A phenylalanine in a helix stood out at this site on a bacterial ACB domain-containing protein, with side chains from both CDR-H2 and CDR-H3 of the starting antibody Fv gathered around it.

Target sequence: MSDTKKKFEAAAAAVLKAKKDPGSDMKLKLYAHYKQGTEGDVQGDKPGFTDFVNRAKYEAWAKLKGMSADDAQNAYIKLVDRITRE

Starting design: VH: EVQLVQSGAEVKKPGASVKVSCKASGYTFTEFGMHWVRQAPGQGLEWIGGIVTKSGETKYRQKFQGRVTMTADTSTSTVYMELSSLRSEDTAVYYCARIYLYYSRGSVKLVTDVWGQGTLVTVSS VL: DVQVTQSPSSLSASVGDRVTITCRSSQSLLDSYGIILLSWYLHKPGKAPQLLIYEGSILESGVPDRFSGSGSGTDFTLTISSLQPEDFATYYCMQSLSSPYTFGQGTKVEIK

This is the structural model for those sequences.
Amino acid sequence: MSDTKKKFEAAAAAVLKAKKDPGSDMKLKLYAHYKQGTEGDVQGDKPGFTDFVNRAKYEAWAKLKGMSADDAQNAYIKLVDRITRE
Amino acid sequence: EVQLVQSGAEVKKPGASVKVSCKASGYTFTEFGMHWVRQAPGQGLEWIGGIVTKSGETKYRQKFQGRVTMTADTSTSTVYMELSSLRSEDTAVYYCARIYLYYSRGSVKLVTDVWGQGTLVTVSS
Amino acid sequence: DVQVTQSPSSLSASVGDRVTITCRSSQSLLDSYGIILLSWYLHKPGKAPQLLIYEGSILESGVPDRFSGSGSGTDFTLTISSLQPEDFATYYCMQSLSSPYTFGQGTKVEIK
């Protein structure tokens, strides 16, 4: 397991303990970088009858298309660090 | 304290339109979405549609498509629902309801957690 | 569209009784993360509906623990372990897997 992957998994655990609500935009960024870092580029067709959340999730993830797993994991770590800092 | 306060009861004639307001307070208005749900006398709850308050993007149930318009005014933290070409079957209590987003297990989910007090719309000749 | 159907349509019970309401979905309500997208609401005439349970089994903050939810991908149960006078209401399940979001037809709980 790479050093980045260990830090990424630690960040994923730490974000669950965040006390402050980071807001919807940040929650979508966390989701997108997590998915890109674990599953790669967005999968499946763009939702045709989009509910609001599923479309926002798809589009957030799709913006990261081509980002490497390492880069996505590093970005996720930075986002979590920002959220958990005082 | 999160609150959704709706406009007052309306009495309308068939063929008219009604515009119901829903003013939000106690949270960041653009962080969430809003549903509209109605209940006709003696009936269950029926979803009408929803709006993403930040972008203004809407989704309507097919039976209301073409008769309903939802808008959001971020400067007043207010969502509006307008229903046109009213019929007696549109007599109902209309509710706004907040969509709350939460992050868990690598994903975001939604829950409808807070509802307005309801607005009675009566359509009669 | 995803349909949800409740049973029974109504029931009569005494204070202290255990009450069970079921909700069945026309398709699985599990998302790709294995999370159940079903909620339960309490509704009294003239009042706003109140969220009781989300994700099939998670109790909303401030809701008494006599309420509980359980279920699989298509079959769900709301249980009130010891019915109280304030629990006289109509209960609805709601699916939020996909739009249009849909409610069960409701279960009216009447106190004998």

Every structure and outcome here was computed rather than measured, with the effect of each substitution judged from the predicted interface. Binder residues carry H: or L: for the heavy or light chain, numbered sequentially along each, and target residues have no prefix.

At the outset, H:V52, H:K59 and H:I99 surrounded that phenylalanine, F52. CDR-H3 also laid H:Y103 against V15, K27, L30 and Y31, while H:E31 hydrogen-bonded to S24 and L:Y33 to K35. Each variant was built on and compared with the incumbent, the best design up to that point.

The substitution L to W at position L:97 was predicted to be deleterious. The CDR-L3 leucine had only grazed D51, and the tryptophan variant could not be placed reliably on the target. So faint a contact did not explain the loss.

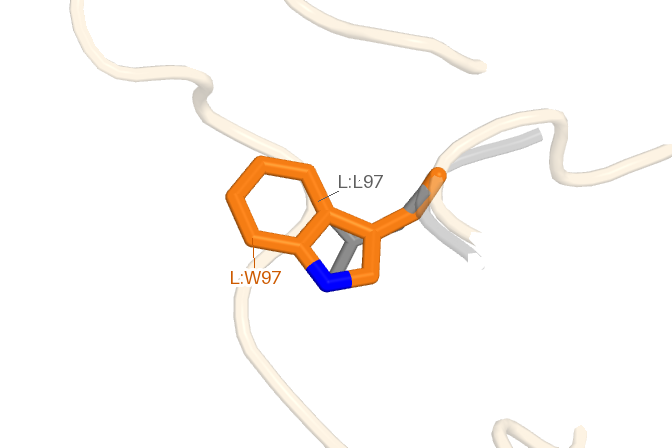
L to W at L:97 is laid onto the earlier pose, with the old side chain gray, the new one orange, and no target residue (blue in other close-ups) near enough to draw. The close-ups each come from a single predicted structure, whose polar contacts are dashed; the description keeps to bonds found in a majority of the models.

F to W at position H:32 came out neutral and was not kept. The CDR-H1 phenylalanine had no consistent partner, whereas the larger indole reached F52 and V53. Elsewhere, H:L101 gained contact with S24 and H:V108 with Y31, but H:S107 lost its packing against Y31 and its hydrogen bond to K57. The gains and losses may have cancelled.

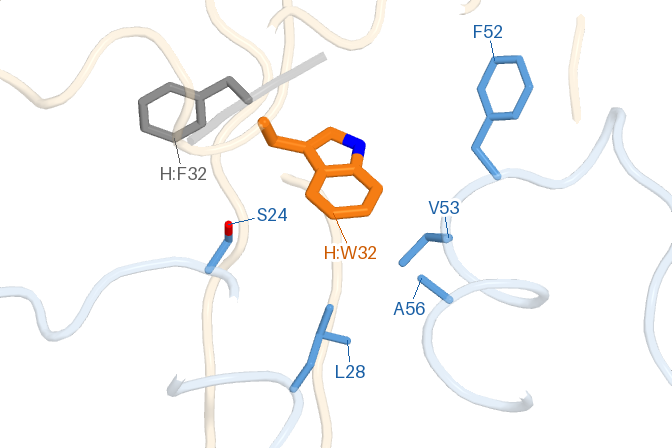
F to W at H:32 is shown with S24, L28, F52, V53 and A56.

A variant combining T to Y at position H:58 with Y to F at position L:101 ranked worse. Both original residues lay at the fringe of the interface, H:T58 brushing F52 and L:Y101 brushing D51. No dependable complex emerged, so the cost of added bulk in CDR-H2 could not be separated from that of a missing hydroxyl in CDR-L3.

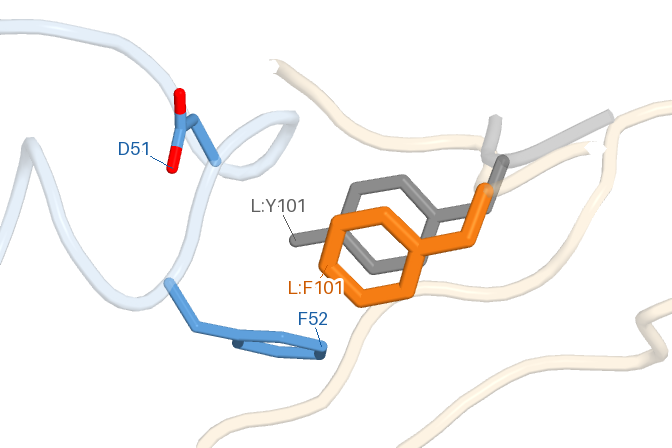
Y to F at L:101 appears beside D51 and F52.

With E to K at position H:31 and L to I at position H:110, predicted affinity decreased. H:E31 had rested against G23 and hydrogen-bonded to S24 through both backbone and side chain, while H:L110 had touched V53. Lysine cannot accept hydrogen bonds as glutamate does, and isoleucine branches closer to the backbone than leucine. Either could have mattered, but the new pose was too uncertain to tell.

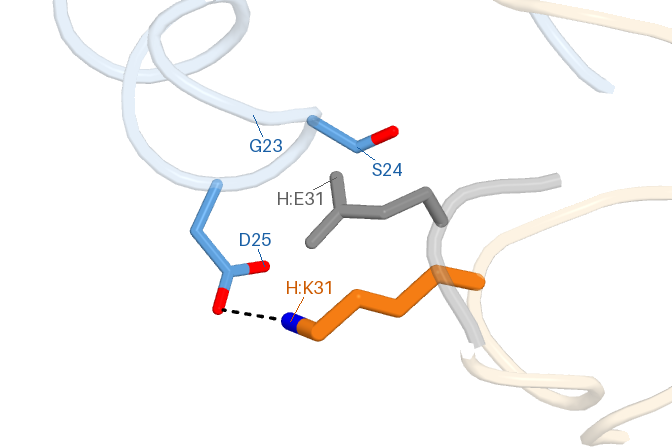
E to K at H:31 is drawn with G23, S24 and D25.

S to R at position H:104 underperformed in silico. This CDR-H3 serine had no stable contact with the target, and the arginine variant found no convincing placement. Contacts offered no explanation, although a long, charged side chain might have disturbed the loop next to H:Y103.

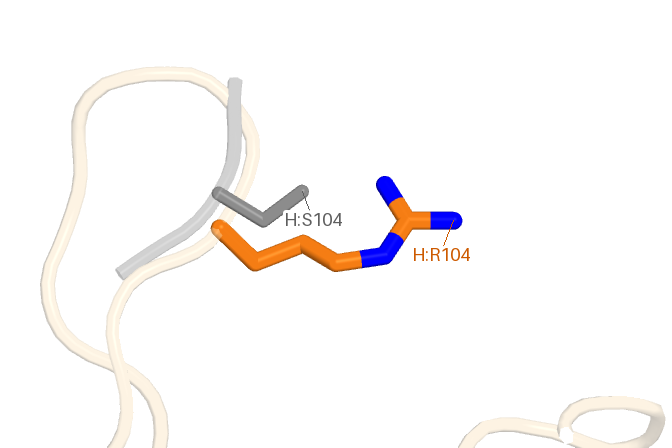
S to R at H:104 is shown with no target residue within drawing range.

Together, L to I at position H:101 and S to D at position L:99 were predicted to be deleterious. The backbone of H:L101 had hydrogen-bonded to K27, and L:S99 had skimmed F49, T50 and D51. A beta-branched residue might have shifted that backbone, or the aspartate might have been repelled by D51. Without a trustworthy pose, both ideas remained conjecture.

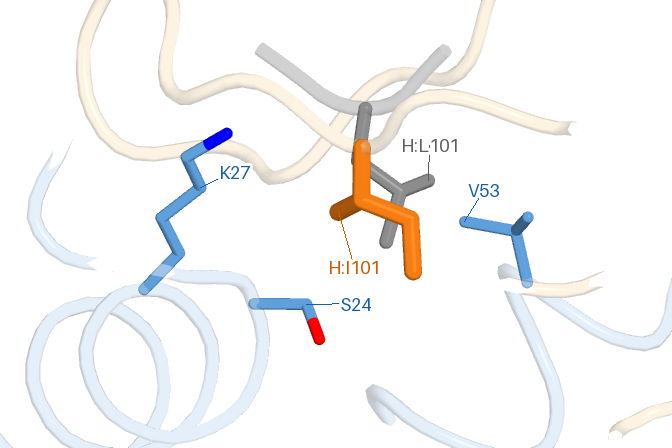
L to I at H:101 appears with S24, K27 and V53.

Pairing F to W at position H:32 with V to K at position H:52 outperformed the starting design in silico, and this variant became the incumbent. H:W32 lay against S24 and V53, where phenylalanine had made no lasting contact. H:K52 kept the valine's contact with F52, as the long aliphatic stem of a lysine can. New packing joined H:E57 to F52, H:L101 to S24 and L:Y33 to Y31, while H:E31 lost a hydrogen bond to S24 and H:S107 let go of Y31 and K57. Since the tryptophan alone had been neutral, the gain appeared to need the lysine, either by itself or in combination.

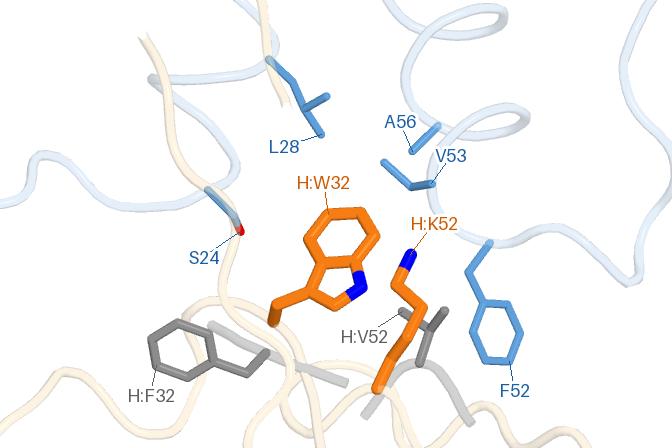
F to W at H:32 and V to K at H:52 are shown with S24, L28, F52, V53 and A56.

E to R at position H:57, made alongside L to W at position H:110, ranked far worse. In the incumbent, H:E57 had leaned on F52 and H:L110 on V53, but the variant had no well-defined binding mode. Tryptophan may have been too large for the space beside V53, though this pair did not separate that from the charge reversal.

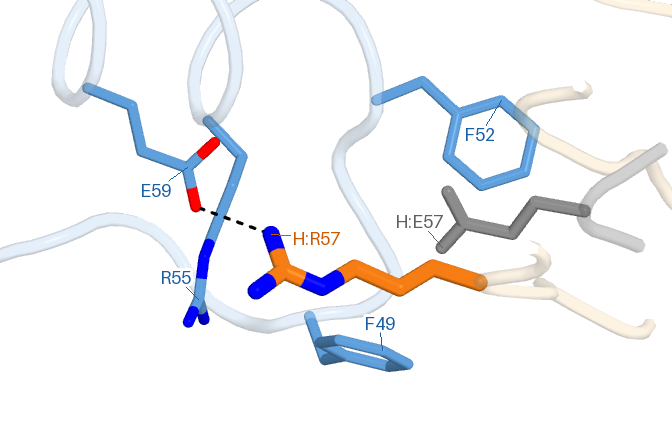
E to R at H:57 is drawn among F49, F52, R55 and E59.

Predicted affinity increased with Y to E at position L:33, and the substitution was carried forward. The CDR-L1 tyrosine had rested against Y31 and K57, whereas glutamate formed salt bridges with K35 and K57. A carboxylate probably suited these neighbouring lysines better than an aromatic ring did. In CDR-H3, H:S107 and the backbone of H:V108 gained hydrogen bonds to K57, and H:Y103 traded contact with Y31 for L16.

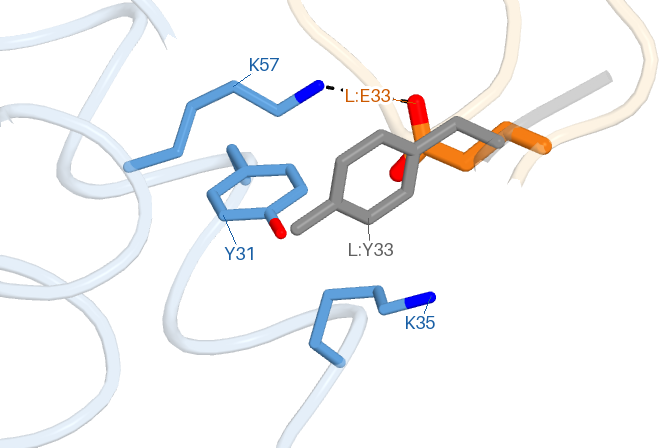
Y to E at L:33 is shown with Y31, K35 and K57, with the old binder laid onto the new pose.

The combination of E to A at position H:57 and V to Y at position H:108 was predicted to be strongly deleterious. H:E57 had been only marginally in touch with F52, but H:V108 had nestled among K27, Y31 and K57, its backbone hydrogen-bonded to K57. The variant could not be positioned with confidence. Crowding by the tyrosine seemed the likelier cause, although neither substitution was tested alone.

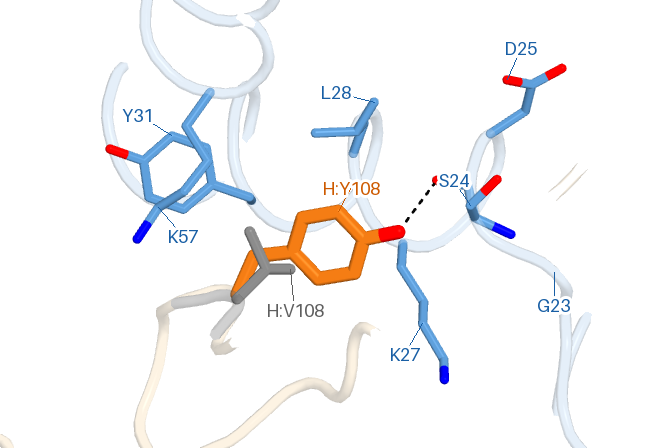
V to Y at H:108 appears with nearby target residues including K27, L28, Y31 and K57.

S to R at position H:104, now made on the updated incumbent, underperformed by a wide margin in silico. As before, the serine had no steady partner and the variant lacked a reliable pose. The repeat suggested that the loop tolerated arginine poorly here, for reasons the contacts did not reveal.

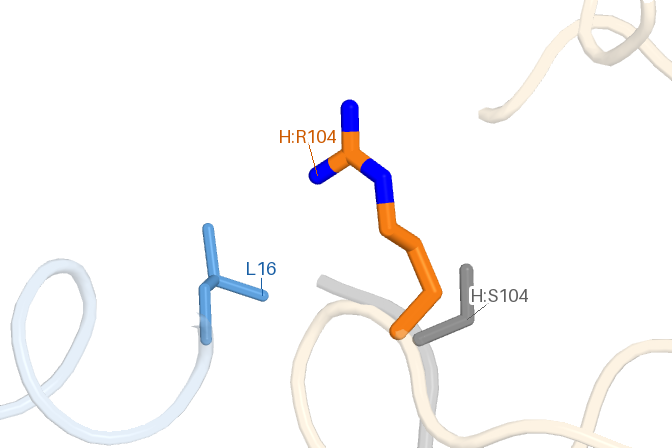
S to R at H:104 is drawn with L16.

After E to R at position L:33, predicted affinity decreased sharply. The salt bridges to K35 and K57 gave way to a positive charge close to K57. H:S107 and H:V108 also lost their hydrogen bonds to that lysine, and H:Y103 lost contact with L16. Repulsion at this basic patch plausibly unsettled CDR-H3 as well.

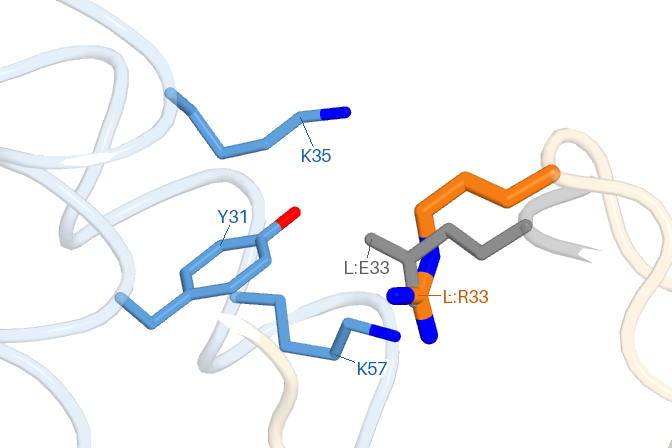
E to R at L:33 is shown near Y31, K35 and K57.

K to Y at position H:109 was predicted to be beneficial and joined the incumbent. The CDR-H3 lysine had held its positive charge near K57, while the tyrosine made no persistent target contact. The benefit therefore probably came from relieving repulsion. L:E33 also gained packing against Y31, although H:S107 lost its hydrogen bond to K57.

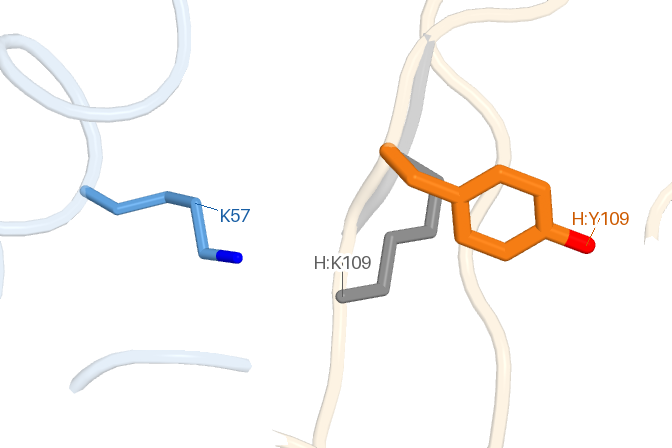
K to Y at H:109 appears next to K57.

The reversion E to Y at position L:33 ranked worse. Both side chains packed against Y31 and hydrogen-bonded to it, and the tyrosine did the same with K35, but the salt bridges to K35 and K57 were gone. Uncharged contacts apparently could not make up for the lost charge pairing.

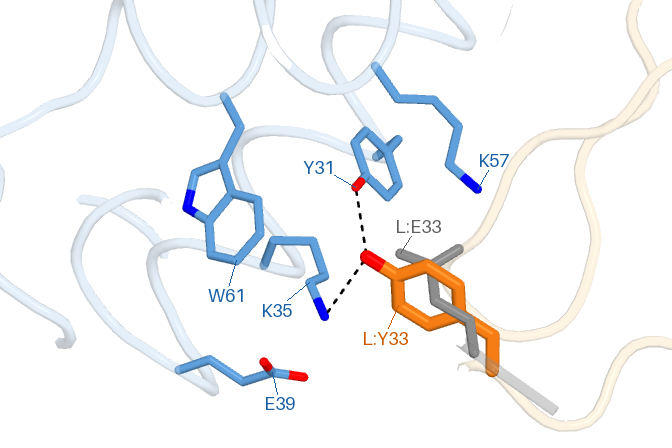
E to Y at L:33 is drawn with Y31, K35, E39, K57 and W61.

E to K at position H:57 was predicted to be neutral, leaving the incumbent in place. Glutamate had lain against F49 and F52, and lysine retained only F52. Tolerance of a charge reversal suggested that charge mattered little here in this design. It also pointed, without proof, to H:W110 and H:Y108 as the causes of the earlier large losses in variants that changed H:57.

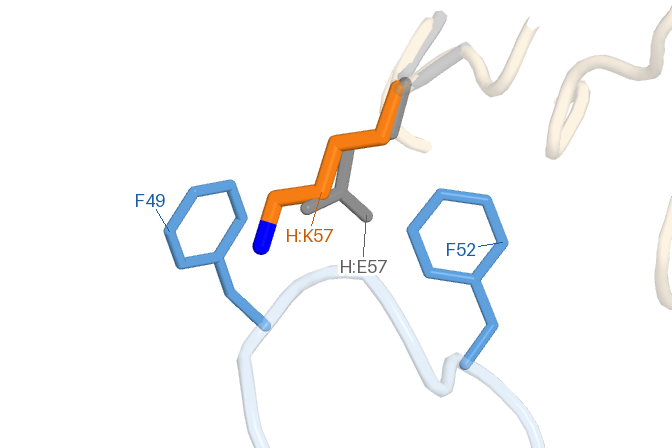
E to K at H:57 is shown beside F49 and F52.

The best design overall carried F to W at H:32, V to K at H:52, K to Y at H:109 and Y to E at L:33. It ranked far better than the start, and its interface was predicted with confidence.

Final design: VH: EVQLVQSGAEVKKPGASVKVSCKASGYTFTEWGMHWVRQAPGQGLEWIGGIKTKSGETKYRQKFQGRVTMTADTSTSTVYMELSSLRSEDTAVYYCARIYLYYSRGSVYLVTDVWGQGTLVTVSS VL: DVQVTQSPSSLSASVGDRVTITCRSSQSLLDSEGIILLSWYLHKPGKAPQLLIYEGSILESGVPDRFSGSGSGTDFTLTISSLQPEDFATYYCMQSLSSPYTFGQGTKVEIK

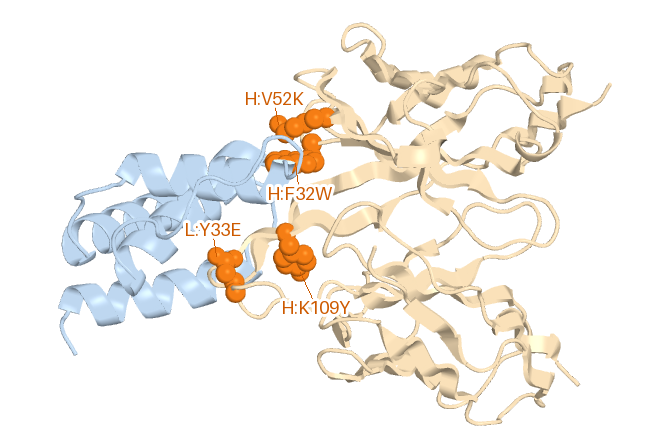
The whole final complex is shown with the target pale blue, the binder pale orange and the side chains that differ from the start as orange spheres.

The predictions most clearly favored a binder that complemented the positive charge of K35 and K57. At L:33, glutamate did better than tyrosine and far better than arginine, and at H:109 an uncharged tyrosine did better than lysine. Over F52, V53 and A56 they favored tryptophan at H:32 when accompanied by lysine at H:52, while H:57 accepted a long side chain of either charge.

The rest of the modelled interface relied largely on retained residues. These included the hydrogen-bonding H:E31 at S24, the aromatic H:Y100 at D21, and H:Y103, which sat among V15, L16, K27 and L30 with a hydrogen bond to Y76. Modest aliphatic side chains at H:101, H:108 and H:110 covered L28, Y31 and V53. The predictions argued against positive charge near K57, against arginine at H:104 and, less certainly because those substitutions came in pairs, against bulky aromatics at H:108 and H:110.